A nanobody against a Chloroflexota glutaredoxin family protein

The target is a glutaredoxin family protein from Chloroflexota, possibly one domain of a longer chain. Its site spans several strands, a neighbouring helix and nearby loops, mixing hydrophobic side chains with charged ones.

Target sequence: MPTIILYHRDGCHLCEQVLWELRPHTARLGIRVQEVDITADPALWQRFRYLIPVIETPTRAFFAPIDMEELLQELEEVA

Starting nanobody: DVQLVESGGGLVQPGGSLRLSCAASESISGFLLMAWYRQGPGEQRELVAVIFSDGGTNYADSVKGRFTISRDNAKNMVYLLMSNLRPEDTAVYYCNRGPVSPWGQGTQVTVSS

Structure prediction before any mutation:
């Protein structure tokens, strides 16, 4: 089952919006979304605090502002 | 999904060195990061070292100056060179592309006299 990773934090409204937009597509395609809270690890916080939401597919990373059309096309290809 | 296999653990005396290896089943060159984690007896898994796609690294304070993470994208390998080992470094060490499932079996490092 392909997995994508969402780097996020609580209170990130853009992160929530991206996750909501993704869910019908990842459910349809059988793609697992794993959420990583960057506040849980100082190294991730220091690196990603100004970049979230960050989505990593099996082949590449998408940084905010995320082109959702391009991301969804990528998900079709990895599914 | 990429599969990651850890190796290189063993029994070592305090002050000794070990080099852990992580073999990936697929290219890791596009991954945002690769990392080593460890879990000691009765403890939660903790980040030990991370290497990002641009080559930047970060280390837990407890290992800073003693451990070095590196990778070889051509060989799909990630390494952890551990020097000046202490009993507190005893743990199962895991390689992963983040704190995400699934986790491999890990490799046991035991530091004792």
């Amino acid at each position: 089952m392909p997995t994508i990773i969402l780097y996020h934090r609580d209170g990130c409204h853009l992160c929530e919006q991206v996750l909501w937009e993704l869910r019908p597509h990842t459910a349809r395609l059988g793609i697992r979304v794993q959420e990583v809270d960057i506040t849980a690890d100082p190294a991730l916080w220091q690196r990603f605090r100004y970049l979230i939401p960050v989505i990593e597919t099996p082949t590449r990373a998408f940084f905010a502002p995320i082109d959702m059309e391009e991301l969804l096309q990528e998900l079709e290809e990895v599914a | 999904d990429v599969q990651l296999v850890e190796s290189g653990g063993g029994l070592v005396q305090p002050g000794g060195s070990l080099r852990l290896s992580c073999a990936a089943s697929e290219s890791i060159s596009g991954f945002l990061l690769m990392a080593w984690y460890r879990q000691g007896p009765g403890e939660q898994r903790e980040l030990v070292a991370v290497i990002f796609s641009d080559g930047g690294t970060n280390y837990a304070d407890s290992v800073k100056g003693r451990f070095t993470i590196s990778r070889d994208n051509a060989k799909n390998m990630v390494y952890l060179l551990m020097s000046n080992l202490r009993p507190e470094d005893t743990a199962v060490y895991y390689c992963n592309r983040g704190p995400v499932s699934p986790w491999g079996q890990g490799t046991q490092v035991t530091v004792s006299s």

None of these binders has been made or tested, and all structures and binding effects are predictions. Numbering is sequential along each chain, with no antibody scheme. Residues belong to the binder unless marked as the target's.

At the start, CDR1 lies against target strand residues Tyr7 and Glu56 and helix residue Phe48. CDR2 faces the helix around target Arg47, while CDR3 reaches target Ile5, Gln34, Val36 and Glu56. Each mutant is compared with the template, the best design so far.

1. F31W/G56S/V100L. Phe31 grazes target Glu56, Gly56 has no steady contact, and Val100 packs against target Ile5 and Gln34. Predicted binding drops sharply, and the mutant has no reliable placement on the target. Every edit adds bulk, so crowding is possible, but none can be singled out.

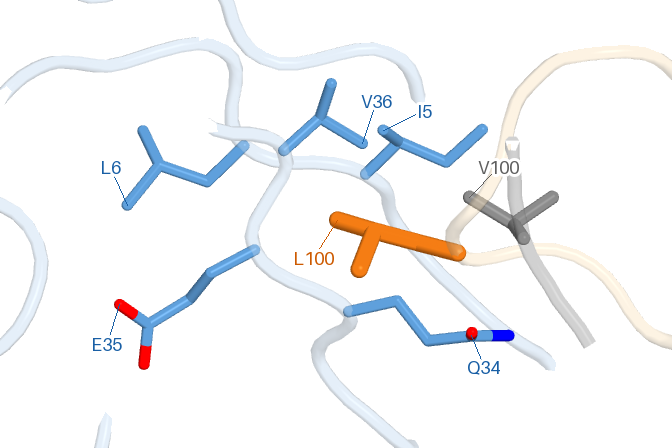
V100L laid onto the template's pose near target Ile5, Gln34 and Val36, with the old side chain gray, the new one orange and target residues blue. Dashes in these pictures mark polar contacts in a single prediction; the description keeps to bonds found in a majority of the models.

2. F31E/D54S/R97V. Phe31 brushes target Glu56, while Asp54 and Arg97 form salt bridges with target Arg47 and Glu56, respectively. The mutant is a far weaker predicted binder than the template, with no dependable pose. Serine and valine cannot keep those charge pairs, and Glu31 could be repelled by target Glu56.

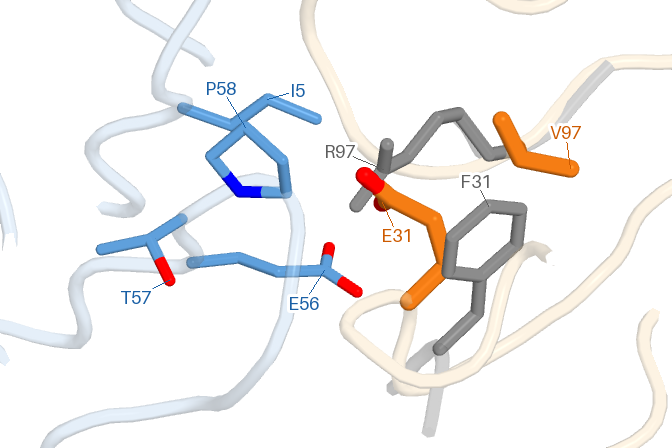
R97V and F31E on the template's pose, with target Ile5, Glu56 and Pro58.

3. G30R. Gly30, in CDR1, makes only glancing contact with target Glu56. The edit leaves predicted affinity about where it is, and the template stays. Arg30 skims target Glu56 and Thr59 without forming a salt bridge, suggesting an edge position with room to spare.

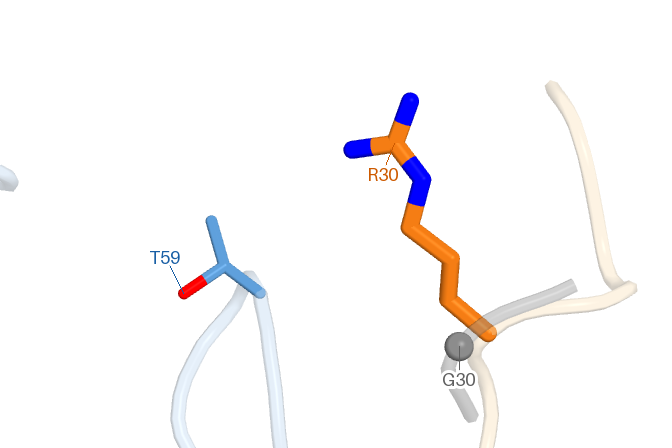
G30R beside target Thr59.

4. L32F/D54K/R97K. Leu32 nestles against target Tyr7, Phe48, Glu56 and Phe63, and its backbone hydrogen-bonds to that glutamate. Asp54 and Arg97 supply the salt bridges. These edits seem to hurt modelled binding badly, leaving the pose unresolved. Lys54 would face the like charge of target Arg47, phenylalanine may not fit Leu32's space, and Lys97 keeps arginine's charge without its hydrogen-bonding geometry.

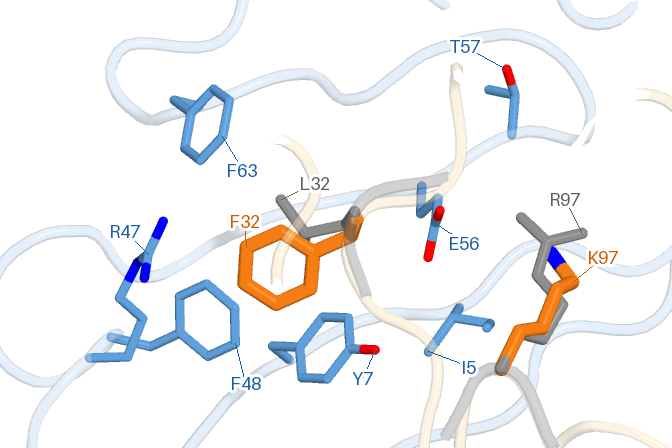
L32F and R97K on the template's pose, with target Tyr7, Phe48, Glu56 and Phe63.

5. F52Y/D54R/P99Q. Phe52 rests on target Arg47 and Phe48, Asp54 pairs with that arginine, and Pro99 touches target Val36. The mutant is expected to bind much more loosely, and no clear pose emerges. Charge reversal at 54 is again a suspect, though the other edits also bring polar groups into packing contacts.

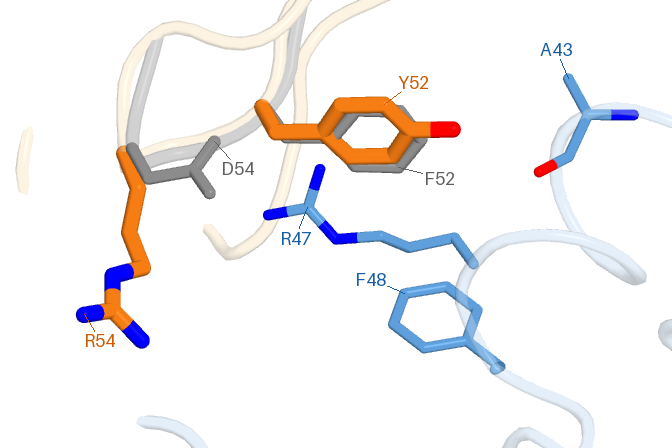
F52Y and D54R on the template's pose, with target Ala43, Arg47 and Phe48.

6. S101K. Ser101, in CDR3, makes a backbone hydrogen bond with target Gln34. This mutant is computed to bind more tightly and becomes the template. Lys101 keeps the same bond and adds no side-chain contact, so the contacts do not explain the gain.

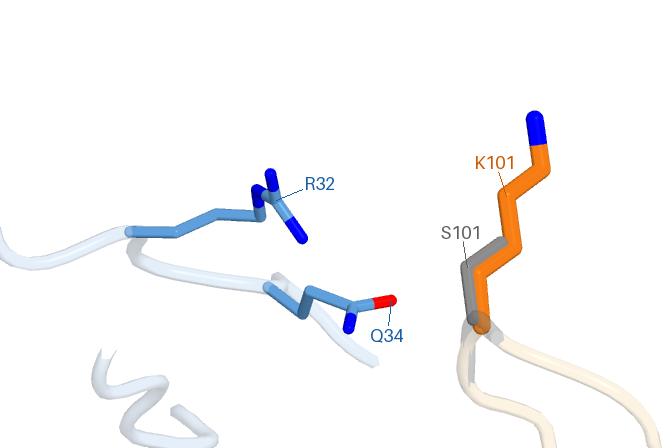
S101K with target Arg32 and Gln34.

7. F52L/D54Q/R97N. Phe52 covers target Arg47 and Phe48, Asp54 pairs with that arginine, and Arg97 now touches target Ile5 as well as pairing with target Glu56. Modelled binding falls steeply, with no trustworthy pose. Neutral amides can hydrogen-bond but probably cannot replace the charge pairs, and leucine gives up the flat aromatic face.

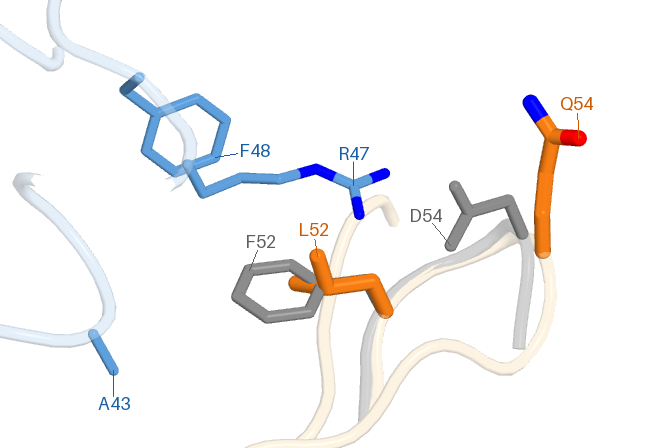
F52L and D54Q on the template's pose, with target Ala43, Arg47 and Phe48.

8. G30T/F31S/L33N. Gly30 and Phe31 graze target Glu56, Phe31 also skims target Pro58, and Leu33 packs against target Tyr7 and Phe48. The prediction is a much weaker binder with no settled position. L33N is the likeliest cause, since it offers a polar amide to aromatic rings, but it is not isolated.

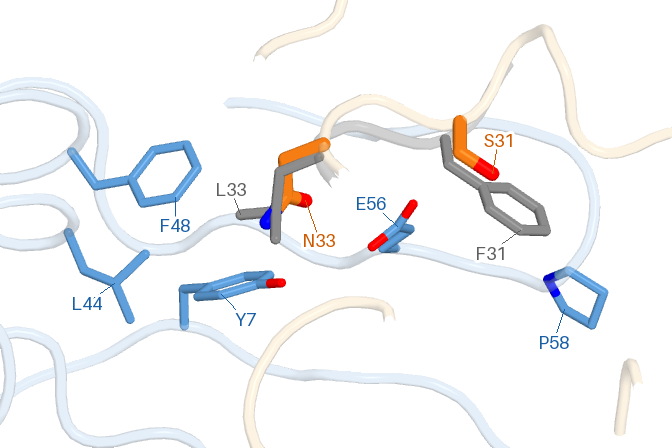
L33N and F31S on the template's pose, with target Tyr7, Phe48, Glu56 and Pro58.

9. V100L. Val100 sits against target Ile5 and Gln34. This edit weakens predicted affinity severely, and the pose becomes uncertain. Leucine is only one carbon larger but branches farther out, and the loop as it stands, with Pro99 next door, may be unable to seat it.

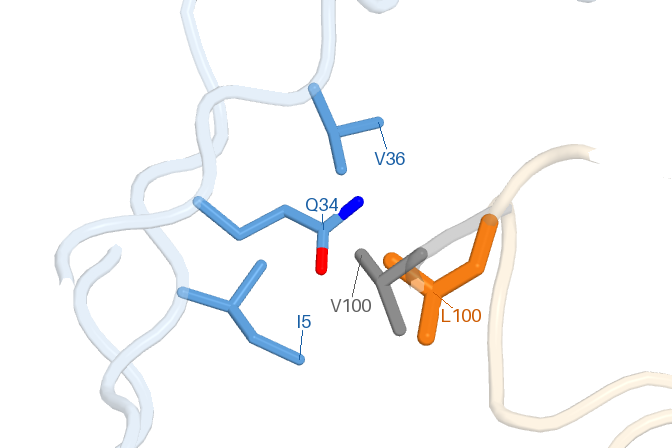
V100L with target Ile5, Gln34 and Val36.

10. D54W/V100L/K101S. Asp54 pairs with target Arg47, Val100 contacts target Ile5 and Gln34, and Lys101 bonds to that glutamine through its backbone. Binding appears to suffer greatly in the prediction, which gives no firm pose. Each edit is suspect: the mutant removes a salt bridge, repeats mutant 9's edit and undoes mutant 6's.

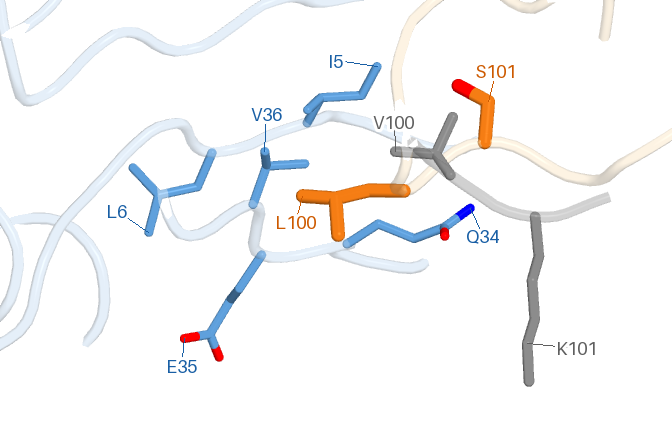
V100L and K101S on the template's pose, with target Ile5, Gln34 and Val36.

11. F31W. Phe31 lightly touches target Glu56 and Pro58. The edit is predicted to make a looser binder than the template. Trp31 donates a hydrogen bond to the backbone of target Pro58, so the contacts do not account for the loss. A new hydrogen bond need not mean a better design.

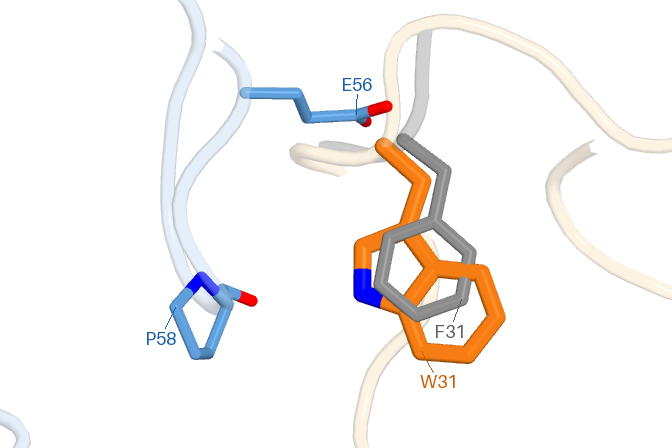
F31W with target Glu56 and Pro58.

12. L32I/F52Y/S53I. Leu32 packs against target Tyr7, Phe48, Glu56, Ala61 and Phe63, Phe52 lies on target Arg47 and Phe48, and Ser53 grazes that arginine. The mutant is computed to bind far more loosely. Ile32 keeps the backbone bond to target Glu56 but loses target Phe63, Tyr52 loses target Phe48, and Ile53 has no steady partner. Asn58 also leaves target Ala43 and Val100 leaves target Gln34, although Asp1 gains a hydrogen bond to the backbone of target Thr3. Such scattered changes suggest that the whole binder seats less snugly.

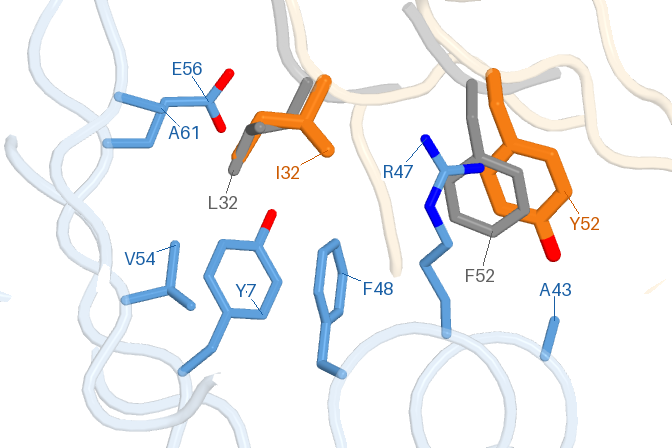
L32I and F52Y with target Tyr7, Arg47, Phe48, Glu56 and Ala61.

13. F31L/L33N/K101E. Phe31 skims target Glu56 and Pro58, Leu33 meets target Tyr7 and Phe48, and the Lys101 backbone bonds to target Gln34. Predicted binding plunges, and the binder finds no consistent placement. L33N is shared with mutant 8, which strengthens the case for a hydrophobic residue at 33 without proving it.

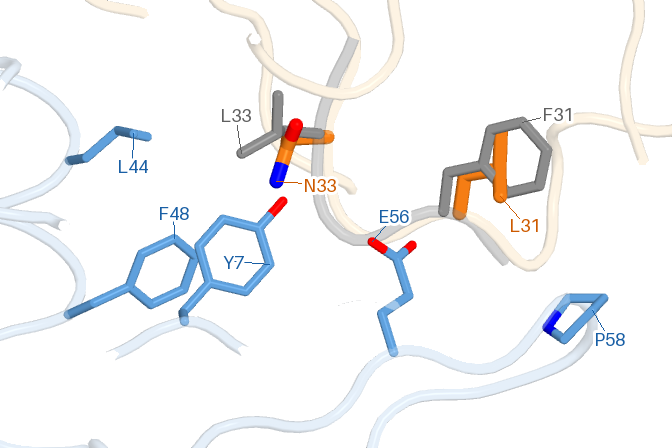
L33N and F31L on the template's pose, with target Tyr7, Phe48, Glu56 and Pro58.

14. G56S/P99G/V100L. Gly56 has no steady partner, Pro99 packs against target Val36 and Leu44, and Val100 against target Ile5 and Gln34. The mutant is a stronger predicted binder and becomes the template. Leu100 keeps valine's partners and also reaches target Val36. Neither Ser56 nor Gly99 makes steady contact, and Leu32 loses target Phe63. Every earlier Leu100 mutant retains Pro99, so glycine plausibly gives the loop the room or freedom to seat leucine, though P99G is not isolated.

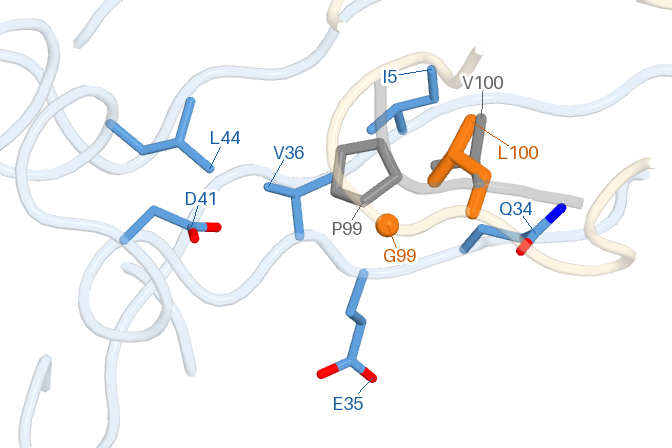
V100L and P99G with target Ile5, Gln34, Val36 and Leu44.

15. L100V. Leu100 spans target Ile5, Gln34 and Val36. The reversion weakens predicted affinity. Val100 touches only target Ile5 and seems too short to cover the patch. Leucine therefore helps in this template, the opposite of its effect in mutant 9.

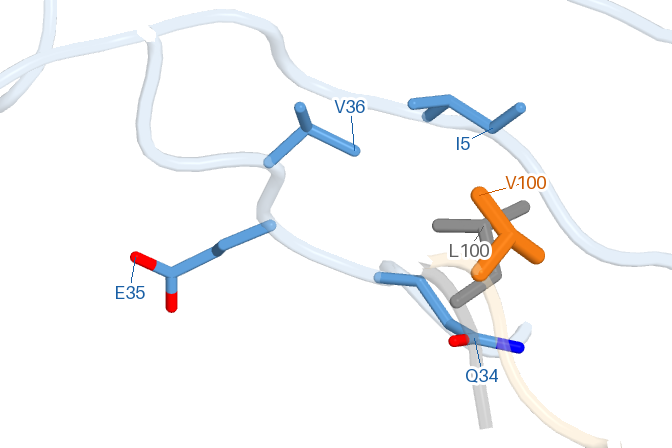
L100V with target Ile5, Gln34 and Val36.

16. G30R/F31W/K101S. Gly30 and Phe31 each brush target Glu56, and Lys101 holds the backbone bond to target Gln34. Together the edits seem to help modelled binding, and this mutant becomes the template. Arg30 packs against target Thr59, Trp31 only grazes target Glu56, and Ser101 keeps the backbone bond, while Asp1 loses a hydrogen bond to target Thr3. The Arg30 contact may contribute, but earlier single changes would not forecast this gain: G30R is neutral, F31W unfavorable, and lysine preferred to serine at 101.

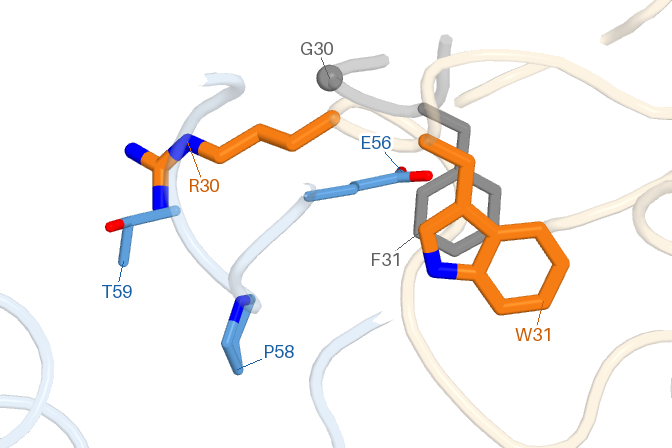
G30R and F31W with target Glu56, Pro58 and Thr59.

17. L33W. Leu33 packs against target Tyr7 and Phe48. The edit is expected to make a far looser binder, and no reliable pose remains. Tryptophan is hydrophobic too, so its size or shape is the probable problem in a space that suits leucine.

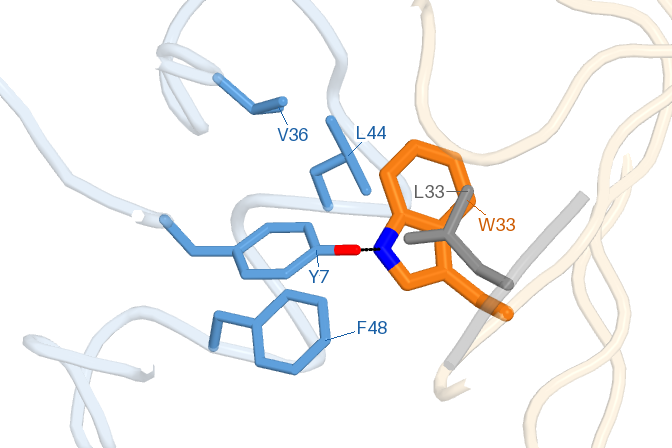
L33W on the template's pose, with target Tyr7, Val36, Leu44 and Phe48.

18. W31F/L100Y/S101D. Trp31 grazes target Glu56, Leu100 covers target Ile5, Gln34 and Val36, and the Ser101 backbone bonds to that glutamine. This mutant is computed to bind much less tightly than the template. Phe31 keeps the light contact, and Asp101 makes backbone hydrogen bonds with target Arg32 and Gln34. Tyr100 lies on target Thr3 and Ile5, abandoning target Gln34 and Val36. A ring that fits the patch poorly is a likely cause, though the other edits may contribute.

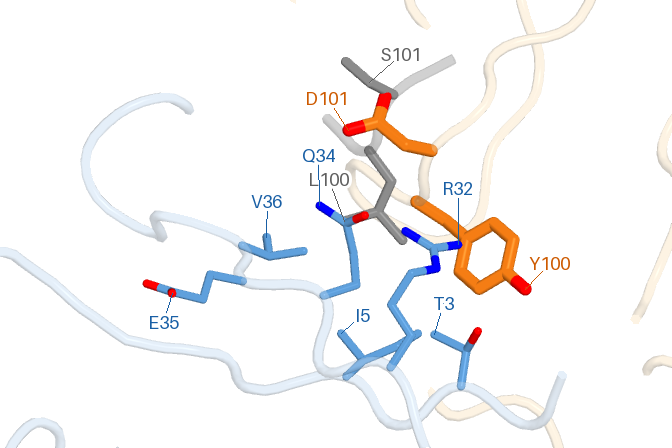
L100Y and S101D with target Thr3, Ile5, Arg32, Gln34 and Val36.

The best design overall is mutant 16, which carries G30R/F31W/G56S/P99G/V100L and is predicted to bind far better than the starting nanobody.

Final sequence: DVQLVESGGGLVQPGGSLRLSCAASESISRWLLMAWYRQGPGEQRELVAVIFSDGSTNYADSVKGRFTISRDNAKNMVYLLMSNLRPEDTAVYYCNRGGLSPWGQGTQVTVSS

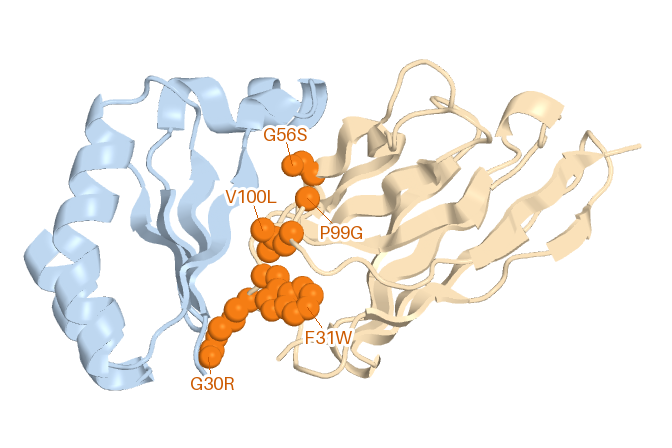
The final complex, with the target pale blue, the binder pale orange and side chains that differ from the start as orange spheres.

Its interface is modelled with confidence. Ser56 now hydrogen-bonds to target Arg47, and Asp1 forms a salt bridge with target Arg32. All of mutant 1's edits are present, now joined by G30R and P99G, which shows how strongly an edit's predicted effect depends on its surroundings.

The predictions favor a hydrophobic core of Leu32 against target Tyr7, Glu56 and Ala61, Leu33 against target Tyr7 and Phe48, and Phe52 against target Arg47 and Phe48. Around it they favor an acid at 54 for target Arg47 and arginine at 97 for target Glu56. Evidence for 32, 52, 54 and 97 comes only from combined edits. Leu47, against target Asp41 and Leu44, and Asn58, against target Ala43 and Gln46, add contacts but are never varied.

In CDR3 the predictions favor Leu100 over target Ile5, Gln34 and Val36, accompanied by Gly99. Position 101 bonds to target Gln34 through its backbone and accepts serine or lysine, while Arg30 and Trp31 suit the rim in the final combination. The predictions argue against removing or reversing the charges at 54 and 97, asparagine or tryptophan at 33, tyrosine at 100, and leucine at 100 while proline remains at 99.